User: The target is the acyl carrier protein of Corticibacter populi, and the binder is a nanobody, numbered sequentially along its chain.

Target sequence: MTHEQQIRLIAAETMGVPVSEVSDDTQITDWRHMTIINDETCIALQINISASDAAQCRTVGDYIALVRGKR

Starting nanobody: QVQLQESGGGLVQAGGSLRLSCAASGITISKPATAWYRQTPGKQRERIAIILKYGFKFYVDSVKGRFTISRDDAKNTMYLQMNSLIPEDTAVYYCNLQVRQGGTRFEFWGRGTQVTVSS

Structure prediction before any mutation:
């Protein structure tokens, strides 16, 4: 399972939608969802992304790009 | 303070099974992500299984289908069921709990338990 696939699963579960409905354009409008998505993603991928960096993301695609840049 | 205690390690023949337990005190396991790591001499400690707080489980390929991570919230205990053991599974096994809150990580380790698989 790729990092992108793991992020989409975490986002889908957090937002309460099927993963098939999650695209790069999917909005993360609830700050509480963004916090959970980042916390769980960092644990799953064994990386560190600050809450302030994550909070700048507006979409799932934005967040995936942020994760890719933290390598 | 959070304390983790592993048990269930030991010597086992190839093809055998072991069940590792990790008892936690001072925290509720149902909230933290819970994981098992293993380490052989001269190598880095590797995560082999994890349960995220909402129940997703991930395994490394080398143990997938043979090992099962689980937790019992009523007992504050996490388990690793290890089946079809091979000599390459010989390692010290550590339990691990993680909580991240807004980017701040709290991480706790057990002391480890030796598993030795003989051919």
């Amino acid at each position: 399972m790729t990092h992108e696939q793991q992020i989409r699963l975490i986002a889908a579960e957090t937002m309460g939608v099927p993963v098939s409905e999650v695209s790069d354009d999917t909005q993360i409008t609830d700050w509480r969802h963004m916090t959970i998505i980042n916390d769980e993603t960092c644990i799953a991928l064994q990386i560190n992304i600050s809450a302030s960096d994550a909070a700048q993301c507006r979409t799932v695609g934005d967040y995936i790009a942020l994760v890719r840049g933290k390598r | 303070q959070v304390q983790l205690q592993e048990s269930g390690g030991g010597l086992v023949q190839a093809g055998g099974s072991l069940r590792l337990s990790c008892a936690a005190s001072g925290i509720t396991i149902s909230k933290p992500a819970t994981a098992w790591y293993r380490q052989t001499p001269g190598k880095q400690r590797e995560r082999i299984a994890i349960i995220l707080k909402y129940g997703f489980k991930f395994y490394v390929d080398s143990v997938k289908g043979r090992f099962t991570i689980s937790r019992d919230d009523a007992k504050n205990t996490m388990y690793l069921q290890m089946n079809s053991l091979i000599p390459e599974d010989t390692a010290v096994y550590y339990c691990n709990l993680q909580v991240r809150q807004g980017g701040t990580r709290f991480e706790f380790w057990g002391r480890g338990t030796q598993v030795t698989v003989s051919s």

Expert: All structures and binding outcomes discussed here are computed predictions, and none comes from an experiment.

User: What does G102F, in the binder's CDR3, do?

Expert: This mutant is superior to the starting design by the score and becomes the baseline. Gly102 offers only a backbone hydrogen bond to the target's Asp39. Phe102 keeps that bond and rests against the target's Trp31 and Thr35. The gain could come from the added contact, or simply from replacing a flexible glycine with a residue that steadies the loop.

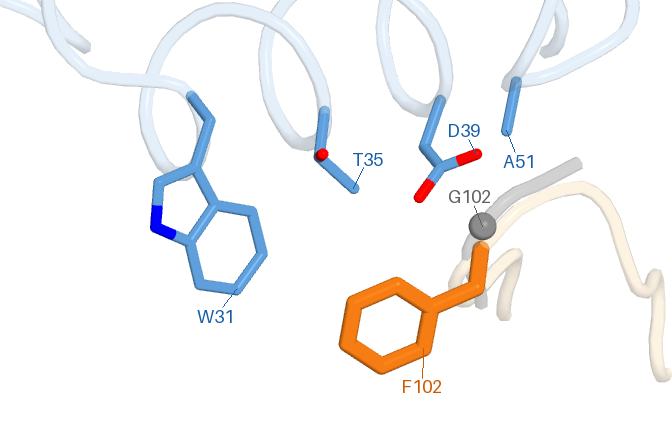
G102F beside target residues Trp31, Thr35, Asp39 and Ala51, with the old side chain in gray, the new one in orange and the target's residues in blue. In every panel, a dashed line is a polar contact in that particular model; the text follows the consensus of the predictions, so the two can differ.

User: How about L52K in CDR2, together with F102H?

Expert: By the score, the pair is far inferior, so the baseline stays. Leu52 sits against the target's Ile10 and Ala44, and Phe102 against its Trp31 and Thr35, but the mutant cannot be placed reliably on the target. Burying a charged lysine in a nonpolar patch is a plausible cause, though the two mutations are not separated here.

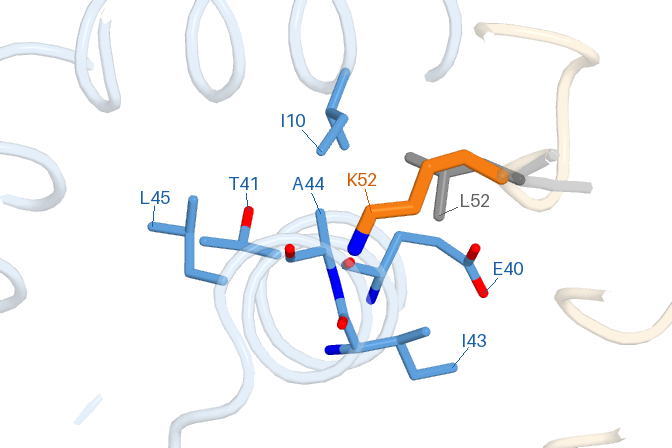
L52K laid onto the baseline's pose, near target residues including Ile10, Glu40, Ile43 and Ala44.

User: And K53R in CDR2, combined with F102G?

Expert: That combination is inferior by the score and is dropped. Lys53 leans on the target's Glu40, whereas Arg53 forms a backbone hydrogen bond to it, a salt bridge with Asp39 and a contact with Ile43. The binder's Tyr54 also reaches the target's Ile36. Gly102, however, has no lasting contact. Undoing the earlier gain probably outweighs the additions, but arginine's own effect is unknown.

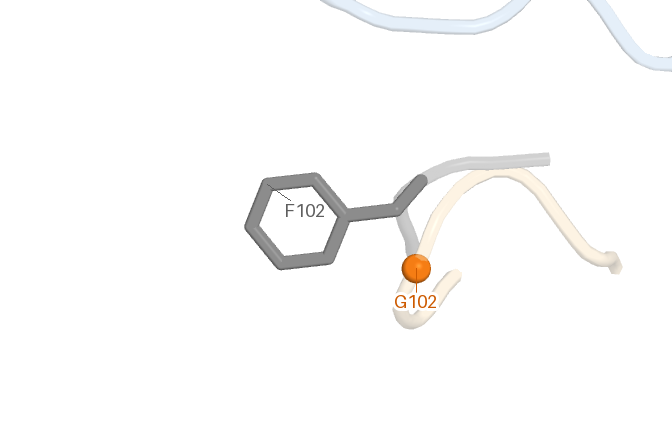
F102G, with the old binder laid onto the new pose and no target residue near enough to draw.

User: What happens with F56I, also in CDR2?

Expert: It is superior by the score, so the baseline now carries Ile56 and Phe102. Isoleucine touches the same helical target residues as phenylalanine: Leu9, Ile10 and Glu13. Nearby, the binder's Lys53 gains a backbone hydrogen bond to the target's Glu40 and its Phe58 reaches Leu9, while its Tyr54 loses a hydrogen bond to the target's Thr14. A compact, branched side chain may let CDR2 settle better against the helix.

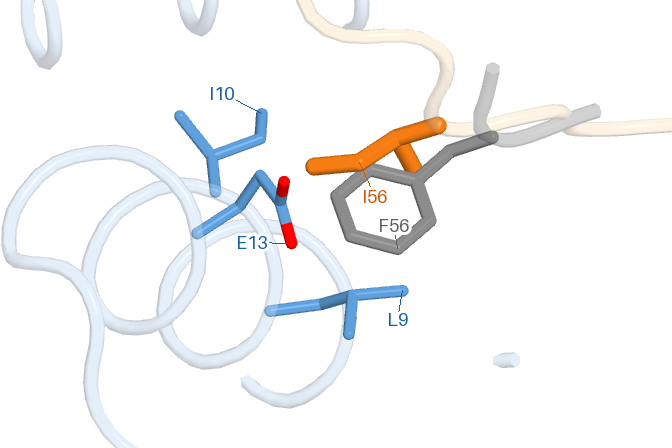
F56I with target residues Leu9, Ile10 and Glu13.

User: How does P32F in CDR1 fare?

Expert: The mutant is inferior by the score and is not kept. Neither residue makes a consistent contact with the target, yet the binder's Gly103 loses its backbone hydrogen bond to the target's Asp39. The effect looks indirect, perhaps because proline holds CDR1 in a shape that supports CDR3.

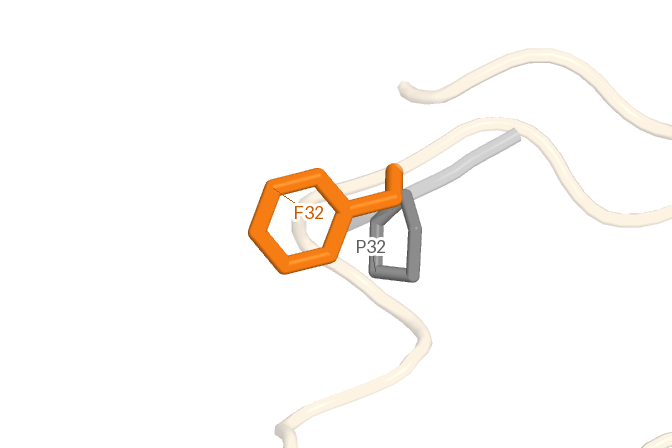
P32F, with no target residue near enough to draw.

User: What about Q98A in CDR3?

Expert: The score is essentially unchanged, and the baseline keeps Gln98. Glutamine lies against the target's Ile43, which the shorter alanine only grazes. That particular contact seems to contribute little.

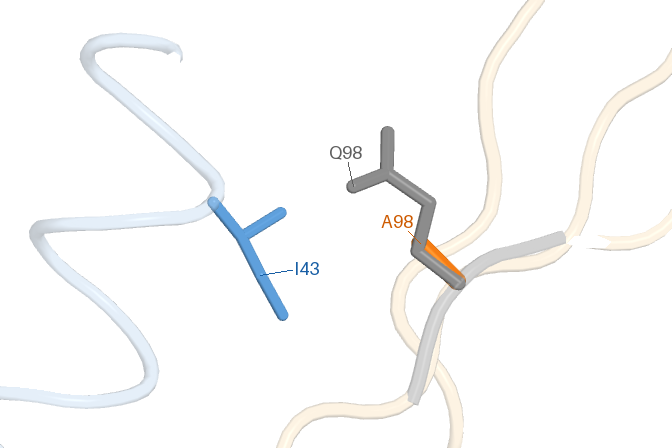
Q98A beside target residue Ile43.

User: What is the result of F58H in CDR2?

Expert: Histidine is inferior by the score, so Phe58 remains. The phenyl ring spans the target's Met1, Gln6, Leu9, Ile10 and Ala44, while histidine merely brushes Gln6. This largely nonpolar surface appears to suit a hydrophobic ring better than a smaller, more polar one.

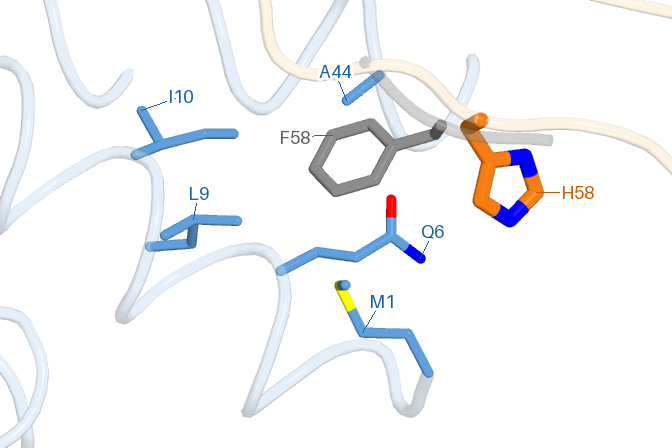
F58H among target residues Met1, Gln6, Leu9, Ile10 and Ala44.

User: And I56W?

Expert: By the score it is inferior, and Ile56 stays. Isoleucine covers the target's Leu9, Ile10 and Glu13, but tryptophan retains only Leu9. The binder's Tyr54 regains its hydrogen bond to the target's Thr14. Against that, binder residues Ala33, Lys53 and Phe58 lose, respectively, the contact with Ile43, the backbone bond to Glu40 and the contact with Leu9. The bulky indole probably fits poorly and displaces its neighbours.

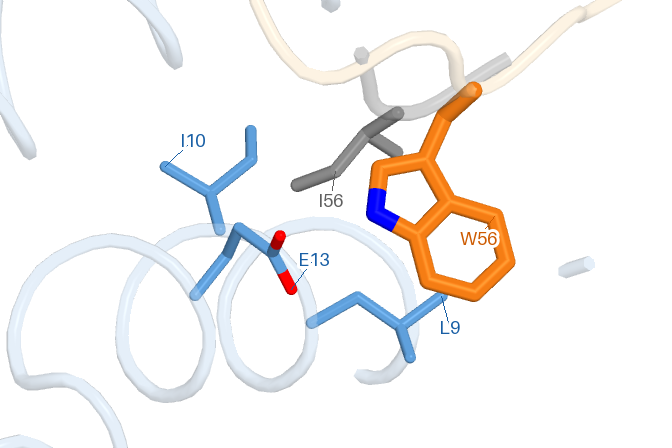
I56W with target residues Leu9, Ile10 and Glu13.

User: What does removing a hydroxyl in CDR2, with Y54F, do?

Expert: It leaves the score about level, and the mutation is not adopted. Both rings meet the target's Glu13, Thr14 and Ile36, although the binder's Phe58 slips off the target's Leu9. The hydroxyl seems dispensable, which fits its lack of a hydrogen bond to Thr14 in this baseline.

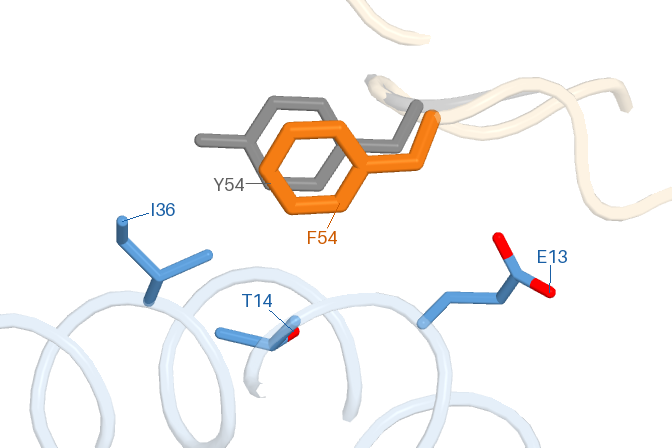
Y54F beside target residues Glu13, Thr14 and Ile36.

User: How does R100K in CDR3 compare?

Expert: The two are roughly tied by the score, so Arg100 is retained. Arginine lies along the target's Asp39, Cys42 and Ile43, forms a salt bridge with Asp39, and hydrogen bonds to Asn48 and the backbone of Ile49. Lysine only touches Asp39. The binder's Phe102 and Gly103 also lose their backbone bonds to Asp39, and Phe102 leaves the target's Thr35. The contacts do not explain why so much can go at no apparent cost.

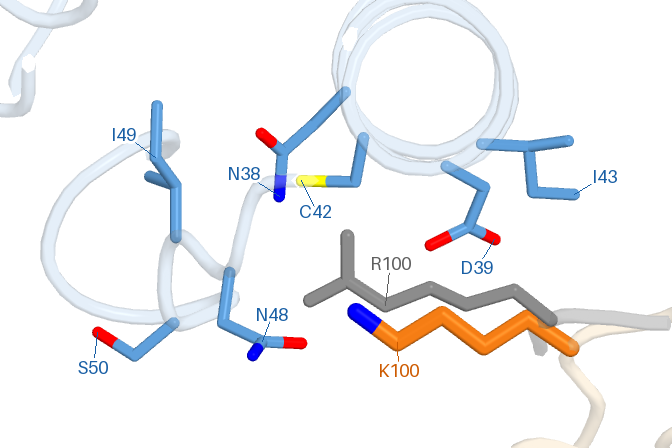
R100K near target residues including Asp39, Cys42, Ile43, Asn48 and Ile49.

User: What about F102Y?

Expert: Tyrosine is on a par with phenylalanine by the score, and the baseline is unchanged. It keeps the contact with the target's Thr35 and the backbone bond to Asp39 but no longer meets Trp31. The binder's Phe58 also loses the target's Leu9. Neither lost contact appears essential.

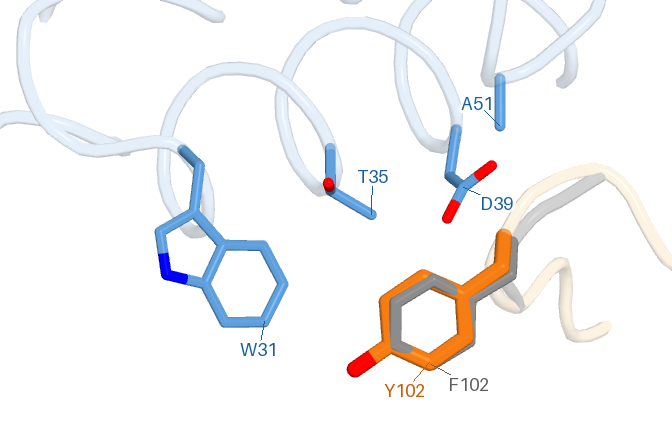
F102Y with target residues Trp31, Thr35, Asp39 and Ala51.

User: And F102Q, which has no ring?

Expert: Again the score hardly moves, and Phe102 stays. Glutamine gives up the target's Trp31 and Thr35, preserving only the backbone bond to Asp39. Since phenylalanine, tyrosine and glutamine fare alike, the advantage over glycine may owe more to a less flexible backbone than to aromatic packing.

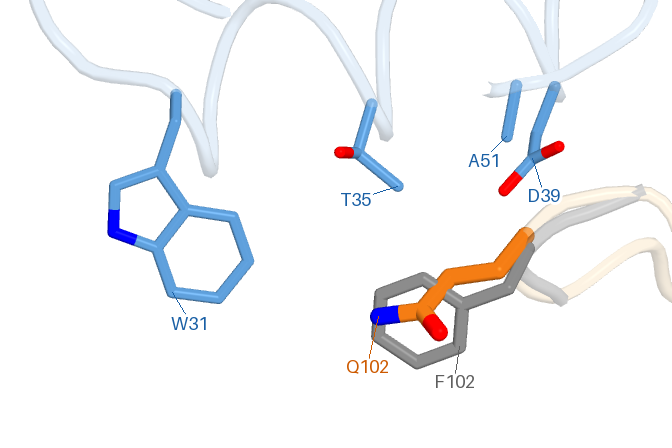
F102Q with target residues Trp31, Thr35, Asp39 and Ala51.

User: What does L52E do?

Expert: This mutant is far inferior by the score and is discarded. Leucine nestles against the target's Ile10 and Ala44, whereas with glutamate no dependable binding arrangement is predicted. Here the mutation stands alone, so the loss belongs to position 52. Taken with the earlier lysine mutant, it suggests that this nonpolar patch tolerates neither charge.

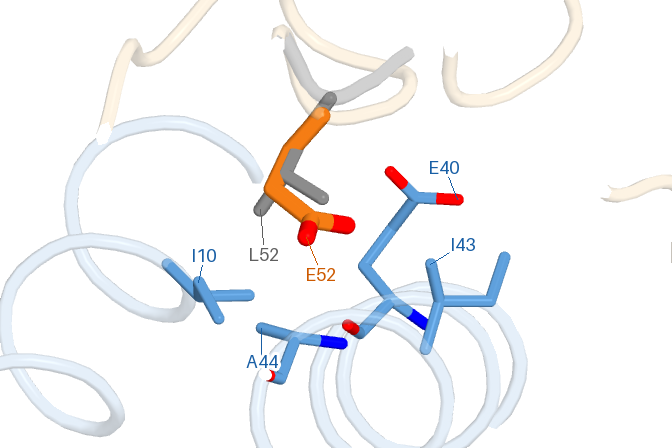
L52E laid onto the baseline's pose, near target residues Ile10, Glu40, Ile43 and Ala44.

User: How do K53N and I56M do together?

Expert: They are inferior by the score, by a wide margin, and neither is kept. Asn53 preserves the backbone bond to the target's Glu40 but lacks lysine's packing against it. Met56 meets the target's Leu9, Ile10 and Glu13, just as isoleucine does. The target's Ile43 gains the binder's Leu52 and loses its Gln98, while Leu9 loses the binder's Phe58. Such modest shifts do not account for so large a drop, and neither mutation can be singled out.

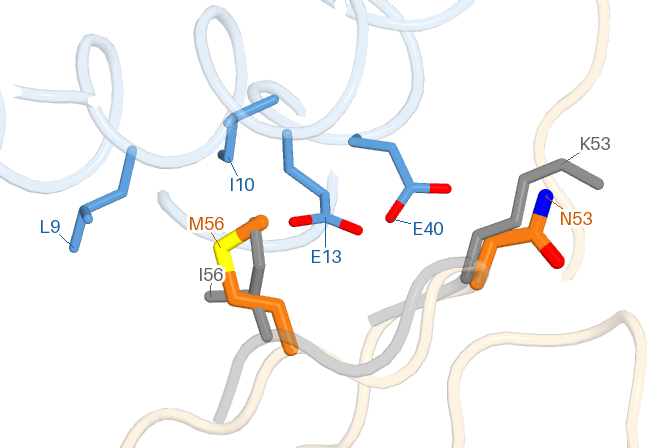
I56M and K53N with target residues Leu9, Ile10, Glu13 and Glu40.

User: What about K53Y with F58S?

Expert: By the score this pair is far inferior, leaving the baseline as it is. Tyr53 still touches the target's Glu40 but loses the backbone bond, and Ser58 holds none of phenylalanine's broad patch. In the binder's CDR3, Arg100 loses its bond to the target's Ile49 backbone, and Phe102 and Gly103 lose theirs to Asp39. Removing the ring at 58 probably contributes, given F58H, though Tyr53 may add to the cost.

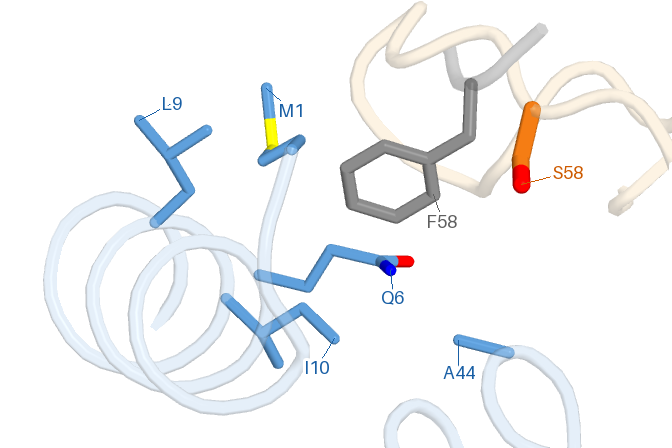
F58S among target residues Met1, Gln6, Leu9, Ile10 and Ala44.

User: And K53R with R100N?

Expert: The result is inferior by the score, so both are set aside. Arg53 keeps lysine's interactions with the target's Glu40 and adds Ile36. Asn100 touches the target's Asp39 and Ile43 without arginine's salt bridge, hydrogen bonds or Cys42 contact. The binder's Phe58 also loses Leu9, and its Gly103 the bond to Asp39. Because R100K sheds similar interactions harmlessly, these losses are an uncertain explanation, and either mutation could be responsible.

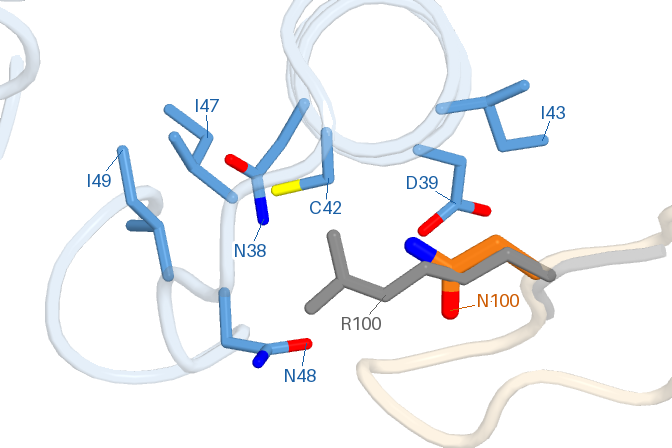
R100N near target residues including Asp39, Cys42, Ile43, Asn48 and Ile49.

User: What happens with Y54I and R100G?

Expert: This mutant is superior by the score, and both mutations enter the baseline. Tyr54 lies against the target's Glu13, Thr14 and Ile36. Ile54 keeps Glu13, trades the others for Ile10 and Glu40, and forms a backbone hydrogen bond to Glu40. Gly100 gives up arginine's network and only skims the target's Asp39 and Ile43, but the binder's Arg105 now rests on Cys42 and Ile43. Isoleucine may fit more snugly between the target's helices, and glycine may make room for Arg105, though neither mutation can be credited alone.

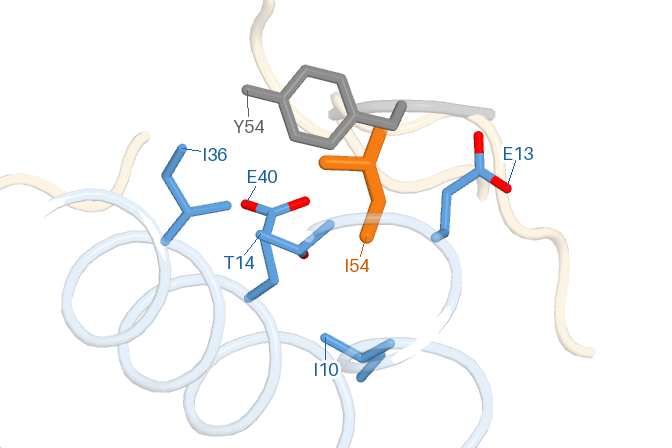
Y54I with target residues Ile10, Glu13, Thr14, Ile36 and Glu40.

User: Which design is best overall?

Expert: The one carrying Y54I, F56I, R100G and G102F. It is far superior to the starting nanobody by the score, and its interface is predicted with confidence.

Final sequence: QVQLQESGGGLVQAGGSLRLSCAASGITISKPATAWYRQTPGKQRERIAIILKIGIKFYVDSVKGRFTISRDDAKNTMYLQMNSLIPEDTAVYYCNLQVGQFGTRFEFWGRGTQVTVSS

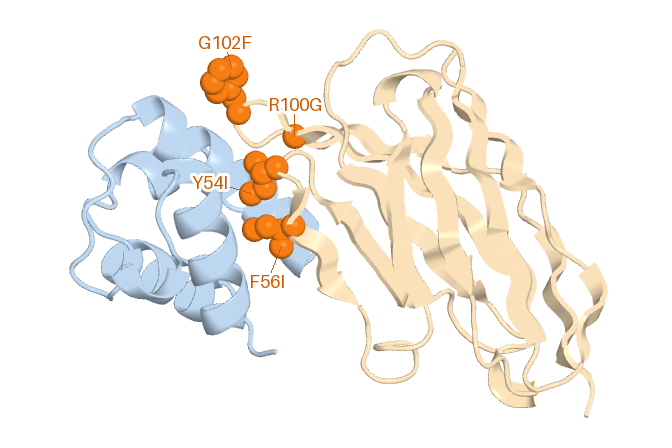
The whole final complex, with the target in pale blue, the binder in pale orange and the side chains that differ from the start as orange spheres.

User: What does this target want from a binder?

Expert: The predictions favor a hydrophobic CDR2 laid across the target's helices around Leu9, Ile10 and Ala44. On the binder, that means leucine at 52, a compact branched isoleucine at 56 and a phenyl ring at 58. Position 54 accepts tyrosine or phenylalanine, and isoleucine is favored when paired with Gly100. Lys53 is the safest choice at its position, although its replacements appear only in double mutants.

Around this core, the modelled hydrogen bonds mostly involve backbone. Binder positions 53 and 54 bond to the target's Glu40, and 102 and 103 to its Asp39, while the framework's Arg47 bonds to the backbone of the target's Ile43 and Ala44. In CDR3, phenylalanine is favored over glycine at 102, with tyrosine and glutamine doing about as well. The side chains of Gln98 and Arg100 look dispensable, and in the best design the binder's Arg105 covers the target's Cys42 and Ile43 and bonds to Asn48.

The predictions argue against a charge at binder position 52, a bulky ring at 56, a smaller polar residue at 58, and phenylalanine in place of Pro32, even though that proline makes no steady contact with the target.